Side-chain changes in a minibinder against a Ralstonia DUF2591 protein

The target was a DUF2591 domain-containing protein from Ralstonia, possibly a single domain of it: MTEQEASELTGVHLDMAVAKAMKLENVSVHGGRLWIGGKRPFDPSTHWGDGGPIIEREKINLIAVDESIGKIVWAAEQGSTSFSASSFSYDGEPVINFAKISVVFGPTPLIAAMRCFVIAKLGREA

The starting design was a minibinder of 66 residues: MSKEKLEKVIEALEKMIEQLQEHIEEVLEEAEEKGKSEKETVREIIAAILSFRTQALKTFINLMKQ

Modelled complex:
């Protein structure tokens, strides 16, 4: 799955991508929902109880962007770890790393955050 | 906050703003070259500004630790 594709995911497809990025086992889909072990629902893109721990663990920043075009869009980015390539040169000069921008947009904070999480894990696969 | 630390913070922010400006110019040039929509280009500029904010805050915090 490409980063472009991940940036557009929603619903059960996004939740499945999250579960895959977490390497969860015994995952199934029925009734339009993702289930762990066939009995526990897992809805990280729509349920704060499932998505909140991921946001905290991954240090995801969430920003509401009030676009003057008449809607709010949510931006998510990896916190301090999304710029693990040097944000500062070795000699202490401040450097912005624009080649590794991790900002991802979504219609809700959970959707934006889960897209951000999935995309970050795509970069870590062999 | 000492005057020396304030001057260092101001110098760092000025340099980082120049870097942001250069990157936005590159985004605009690429958008024209590849025929990107205005909406896509605006989103890229927003992403650059948000990334600048996060990196600038990190720089400020690091300077305050010195």

The site consisted largely of strand residues, including the target's nonpolar I63, V65, P94, I96 and F105 and acidic E67, E77 and E93, together with helical F98 and loop residues I101 and V103. The binder's first helix lay against target P94, I96 and F98, while its second spanned the site from target E67 to F88. All structures and effects described here were predicted by computation, and none was tested by experiment. Each variant was made from, and compared with, the best design so far, called the parent sequence.

1. The change F52E replaced a phenylalanine in the binder's second helix that rested against target I96. In terms of binding the target, it presumably made the binder far inferior to the parent sequence. No reliable placement on the target emerged. A carboxylate is costly to remove from water, and probably suited neither this nonpolar patch nor the binder's own packing. F52 was retained.

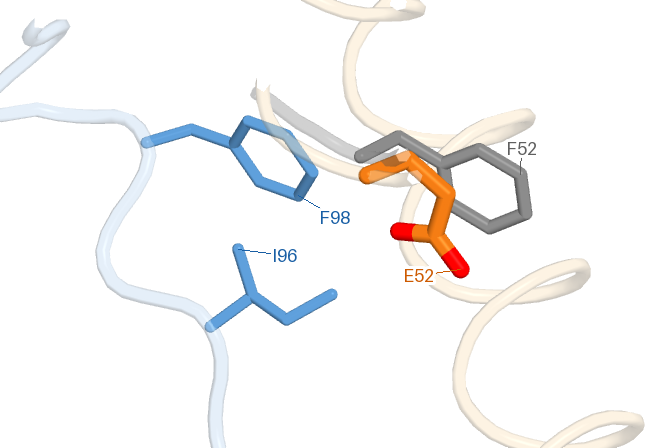
F52E is shown near target I96 and F98, with the old side chain gray, the new one orange and target residues blue. Dashes in these pictures mark polar contacts in a single prediction; some don't hold up in repeat predictions, and the text doesn't count them.

2. In the same helix, I46Y exchanged an isoleucine that touched target F105 for tyrosine. The sequence containing it was predicted to bind more loosely and was set aside. Its position on the target was uncertain, so the cause could only be inferred: a long ring with a polar tip may not have fitted a space suited to a compact aliphatic group.

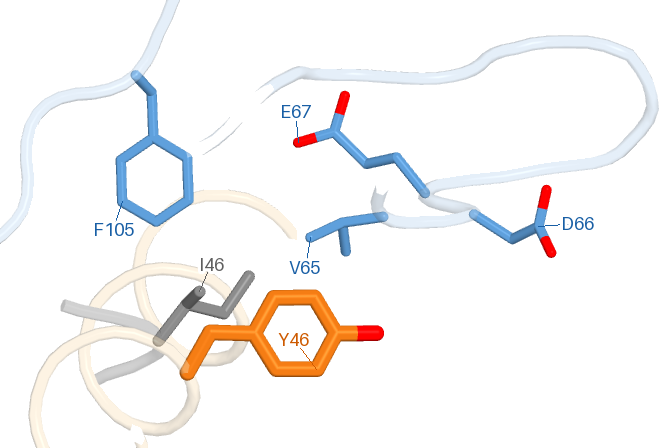
I46Y is shown with target V65, D66, E67 and F105.

3. Consider R43G, which removed a second-helix arginine that formed a salt bridge with target E67 and lay against target F105. Relative to the parent sequence, the computed affinity was lowered. The complex could not be modelled with confidence. Glycine could supply neither the charge nor the packing, and also tends to destabilize helices. The arginine stayed.

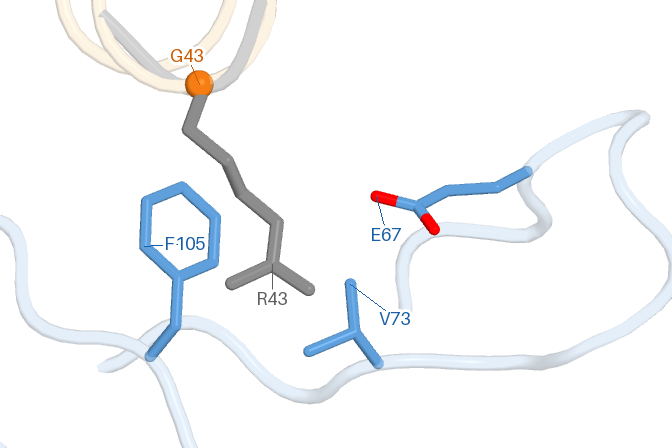
R43G is shown with target E67, V73 and F105, the variant being superimposed on the parent's pose.

4. The change S51N enlarged a second-helix serine that contacted target I101. It presumably made the binder inferior to the parent sequence and was not kept. The asparagine only grazed target E77, I96, N97, F98, S102 and V103, and binder N62 lost its contact with target F88. An amide needs hydrogen-bond partners, and this largely nonpolar recess apparently offered no good ones.

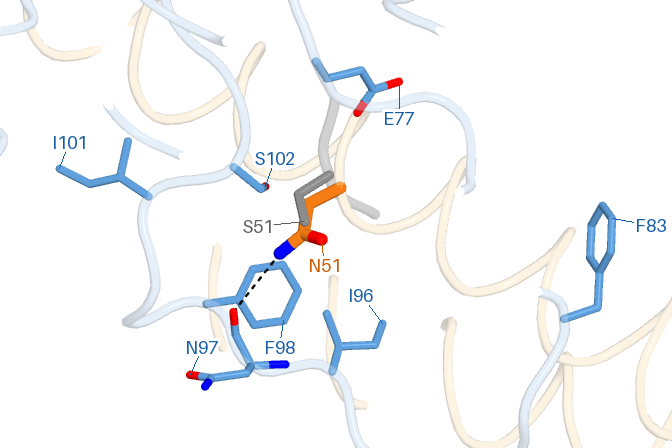
S51N is shown among target E77, F83, I96, N97, F98, I101 and S102.

5. Next to that position, L50I replaced a leucine touching target V103 with its isomer. The sequence containing this change was predicted to bind more tightly and became the parent sequence. The isoleucine still met V103 and also reached target I63 and E77. Since size and hydrophobicity were essentially unchanged, the gain probably came from shape, with branching nearer the backbone fitting the strands more closely.

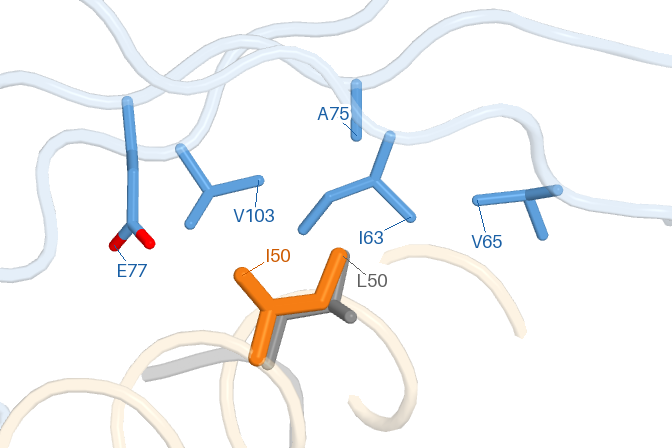
L50I is shown with target I63, V65, A75, E77 and V103.

6. Consider Q19H, R43H and L63F together. Binder Q19, in the first helix, hydrogen-bonded to the backbone of target P94 and I96; R43 engaged target E67 and F105; and binder L63 had no persistent target contact. The predicted affinity was lowered, and all three changes were dropped. H19 touched P94 without the backbone bonds, H43 stayed against F105 but made a hydrogen bond to E67 in place of the salt bridge, and F63 remained out of contact. Binder K58 gained target F83, while binder A12 lost P94. Weaker polar anchoring was a plausible cause, although no single change could be blamed.

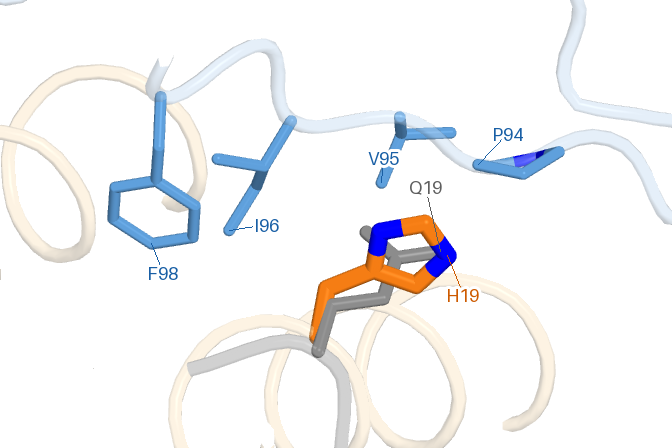
Q19H is shown with target P94, V95, I96 and F98.

7. The change A47M lengthened a second-helix alanine that sat against target V103 and F105. In terms of binding, it presumably left the binder inferior to the parent sequence, which was retained. The methionine touched the same residues, so its extra bulk brought no new partner. The contacts did not otherwise explain the decline.

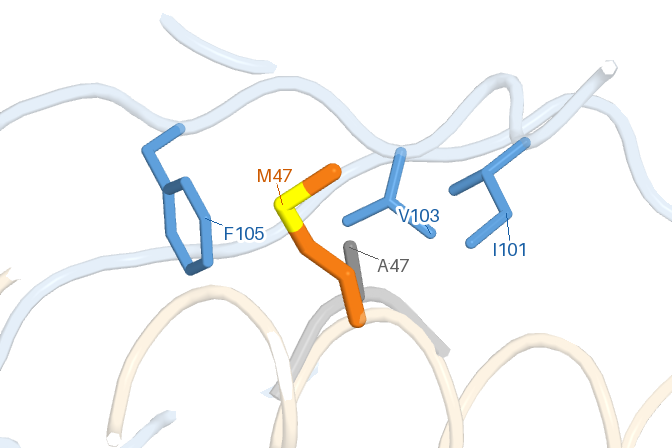
A47M is shown beside target I101, V103 and F105.

8. In the first helix, A12T replaced an alanine in contact with target P94. The sequence containing it was predicted to bind with about the same tightness and was not adopted. Threonine kept the P94 contact, and binder Q19 added packing against target I96. The position evidently had room for a slightly larger group but drew no clear benefit from it.

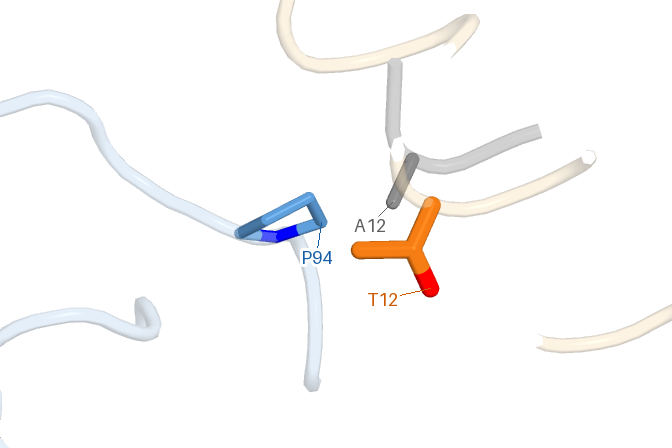
A12T is shown against target P94.

9. Consider A47I, which placed a branched side chain where alanine met target V103 and F105. Relative to the parent sequence, the modelled affinity was lowered, so alanine remained. Isoleucine had the same partners, while binder K15 gained contact with target E93 and binder S51 with target F98. These additions did not account for the result. As with methionine, more nonpolar bulk at position 47 was not in itself useful.

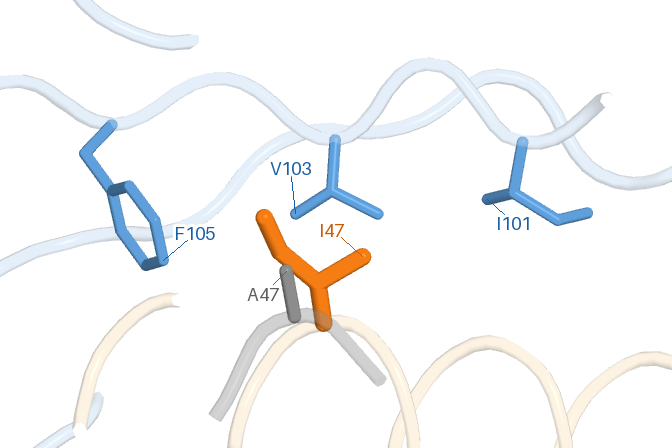
A47I is shown beside target I101, V103 and F105.

10. The change N62F, late in the second helix, replaced an asparagine that now only brushed target F88. It presumably left the binder on par with the parent sequence and was not carried forward. The new ring did settle against F88, but an aromatic contact at the rim of the interface may have been too exposed to contribute much.

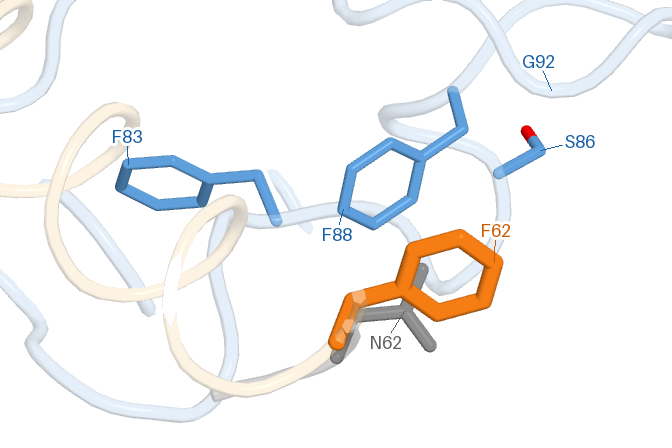
N62F is shown with target F83, S86, F88 and G92.

11. The next variant combined K15Q, I46R and Q55E. Binder K15, in the first helix, lightly touched target E93, and I46 lay on target V65 and F105. Binder Q55, in the second helix, contacted target I96 and hydrogen-bonded to the backbone of target N97. This sequence was predicted to bind far more loosely and was discarded. No dependable pose was found. Arginine brought charge to a nonpolar contact, and glutamate lacked the amide hydrogens with which glutamine can bond to a backbone carbonyl. Either could have been damaging, but the three changes were not separated.

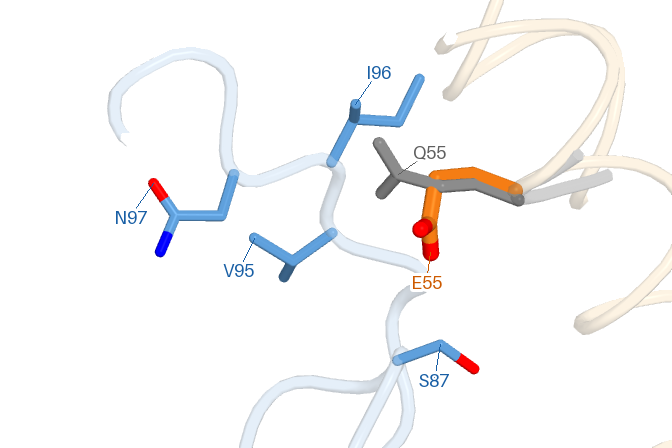
Q55E is shown with target S87, V95, I96 and N97.

12. Consider E11R, which reversed the charge of a first-helix residue that had no lasting contact with the target. The predicted affinity was raised, and this variant became the parent sequence. The arginine formed a salt bridge with target E93. Exchanging a negative charge for a long, positive side chain near this acid probably turned an idle position into an attractive one.

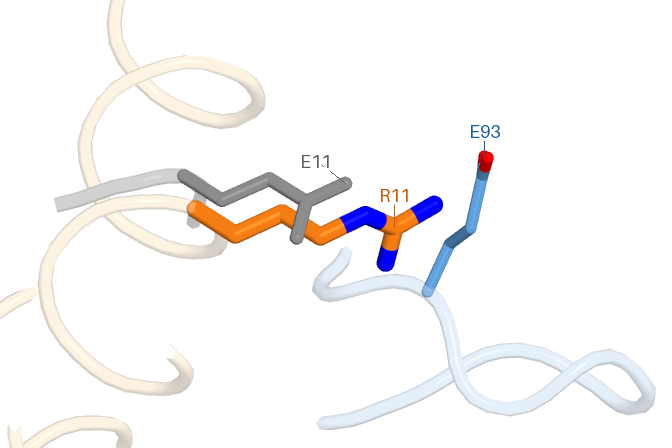
E11R is shown with target E93.

13. The changes K15I, A47K and S51I were made together, at binder positions that touched target P94, target V103 and F105, and target I101, respectively. They presumably made the binder superior to the parent sequence, and all were carried forward. I15 lay against target E93 and P94, K47 kept V103 and F105, and I51 reached target F98, I101 and V103. Binder T54 gained target S80, and Q55 gained I101 while giving up its packing and backbone bond with target N97. Binder F52 lost target I96. Filling the nonpolar recess at position 51 was an appealing explanation, given the result with asparagine, but credit belonged only to the set. Lysine at 47 might have helped or merely been outweighed by the other gains.

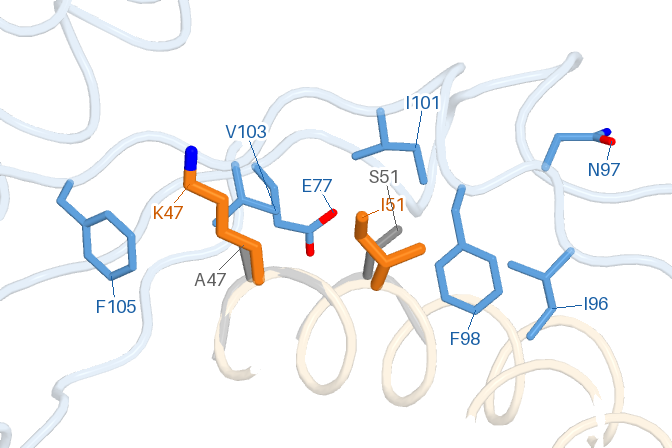
S51I and A47K are shown with target E77, I96, N97, F98, I101, V103 and F105.

14. The change Q55A shortened a glutamine that by now hydrogen-bonded to target S86 and the backbone of target G79, and was surrounded by target A85, S86, I96 and I101. The sequence containing it was predicted to bind more loosely, and glutamine was retained. Alanine kept only I96. Binder T54 also lost target S80, although Q19 gained packing on I96. The position seemed to need both the length of glutamine and its amide.

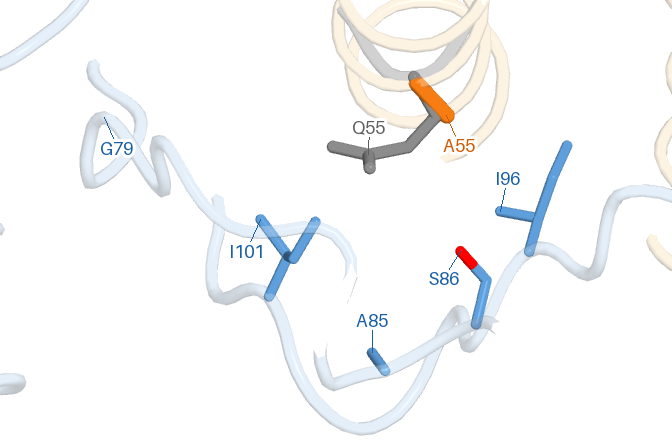
Q55A is shown with target G79, A85, S86, I96 and I101.

15. Consider T54K, which replaced a second-helix threonine that hydrogen-bonded to target E77 and fitted against target E77, G79 and S80. The computed affinity was lowered, and the change was rejected. Lysine made a salt bridge with E77, bonded to the backbone of target Q78 and touched target F83 and I101. However, it no longer met G79 or S80, and binder K58 lost its packing on S80 too. The new charge pair apparently did not repay the loss of a close fit.

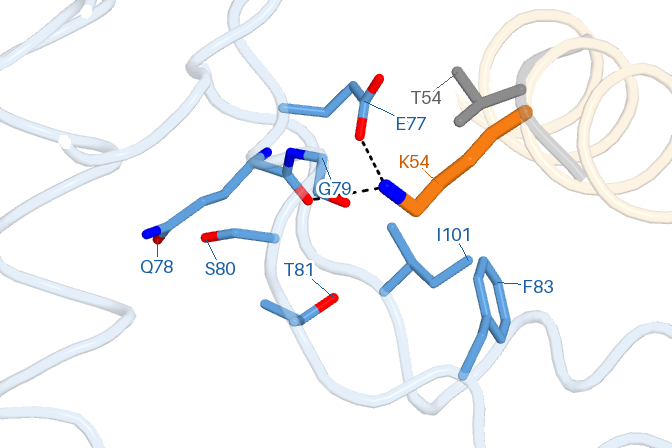
T54K is shown with target E77, Q78, G79, S80, T81, F83 and I101.

16. The change A12Y put an aromatic ring where the binder's alanine touched target P94. In terms of binding, it presumably made the binder inferior to the parent sequence, so alanine stayed. Tyrosine kept P94, reached target F88 and hydrogen-bonded to the backbone of target G92, but binder T54 lost target S80. Whereas threonine had been tolerated, the larger group may have shifted the binder enough to loosen a distant contact.

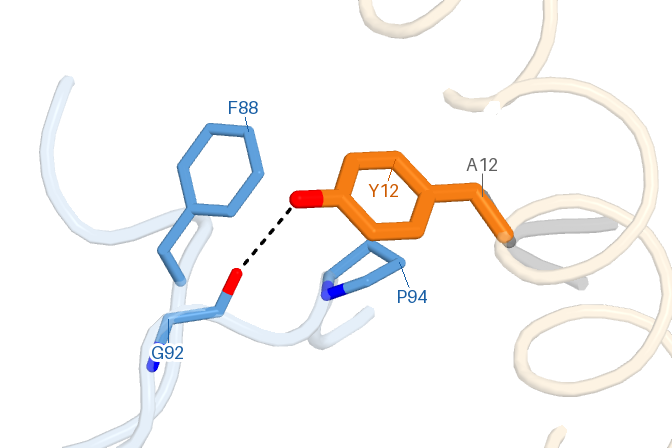
A12Y is shown with target F88, G92 and P94.

The best design overall was variant 13, carrying E11R, K15I, A47K, L50I and S51I. It was predicted to bind far better than the starting design, with a confidently modelled interface: MSKEKLEKVIRALEIMIEQLQEHIEEVLEEAEEKGKSEKETVREIIKAIIIFRTQALKTFINLMKQ

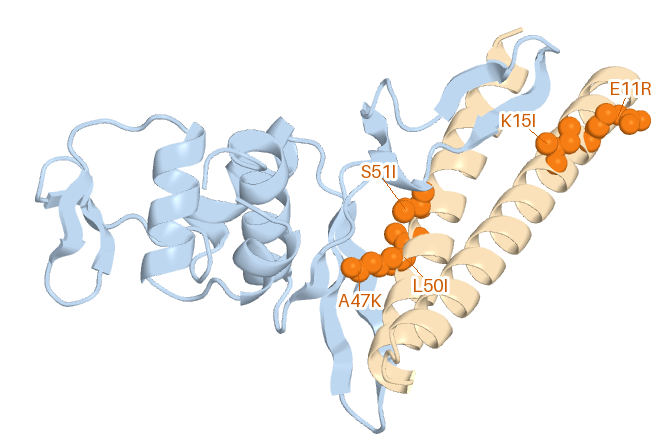
The whole final complex is shown with the target pale blue, the binder pale orange and side chains that differ from the start as orange spheres.

The predictions favored a closely fitted nonpolar center, with binder I46 on target V65 and F105, I50 on target I63, E77 and V103, and I51 on target F98, I101 and V103. From the first helix, binder I15, M16, L20 and H23 covered target P94, I96 and F98. Of these, I15 and I51 were supported only jointly with K47, and the last three were never varied.

Around this center, the predictions favored well-matched polar groups: arginine at binder position 43 for target E67, threonine at 54 for target E77, and glutamines at 19 and 55 for the target's backbone. Binder R53 and K58 added untested links to target E77 and to the backbone of target G79 and S82. Arginine at 11 was also favored, although its bridge to target E93 was not among the final design's contacts. Changes to avoid were an acid at binder position 52, asparagine at 51, tyrosine at 12 or 46, methionine or isoleucine at 47, lysine at 54, and truncation at 43 or 55. Added contacts did not reliably improve predicted binding, particularly when an existing close fit was lost.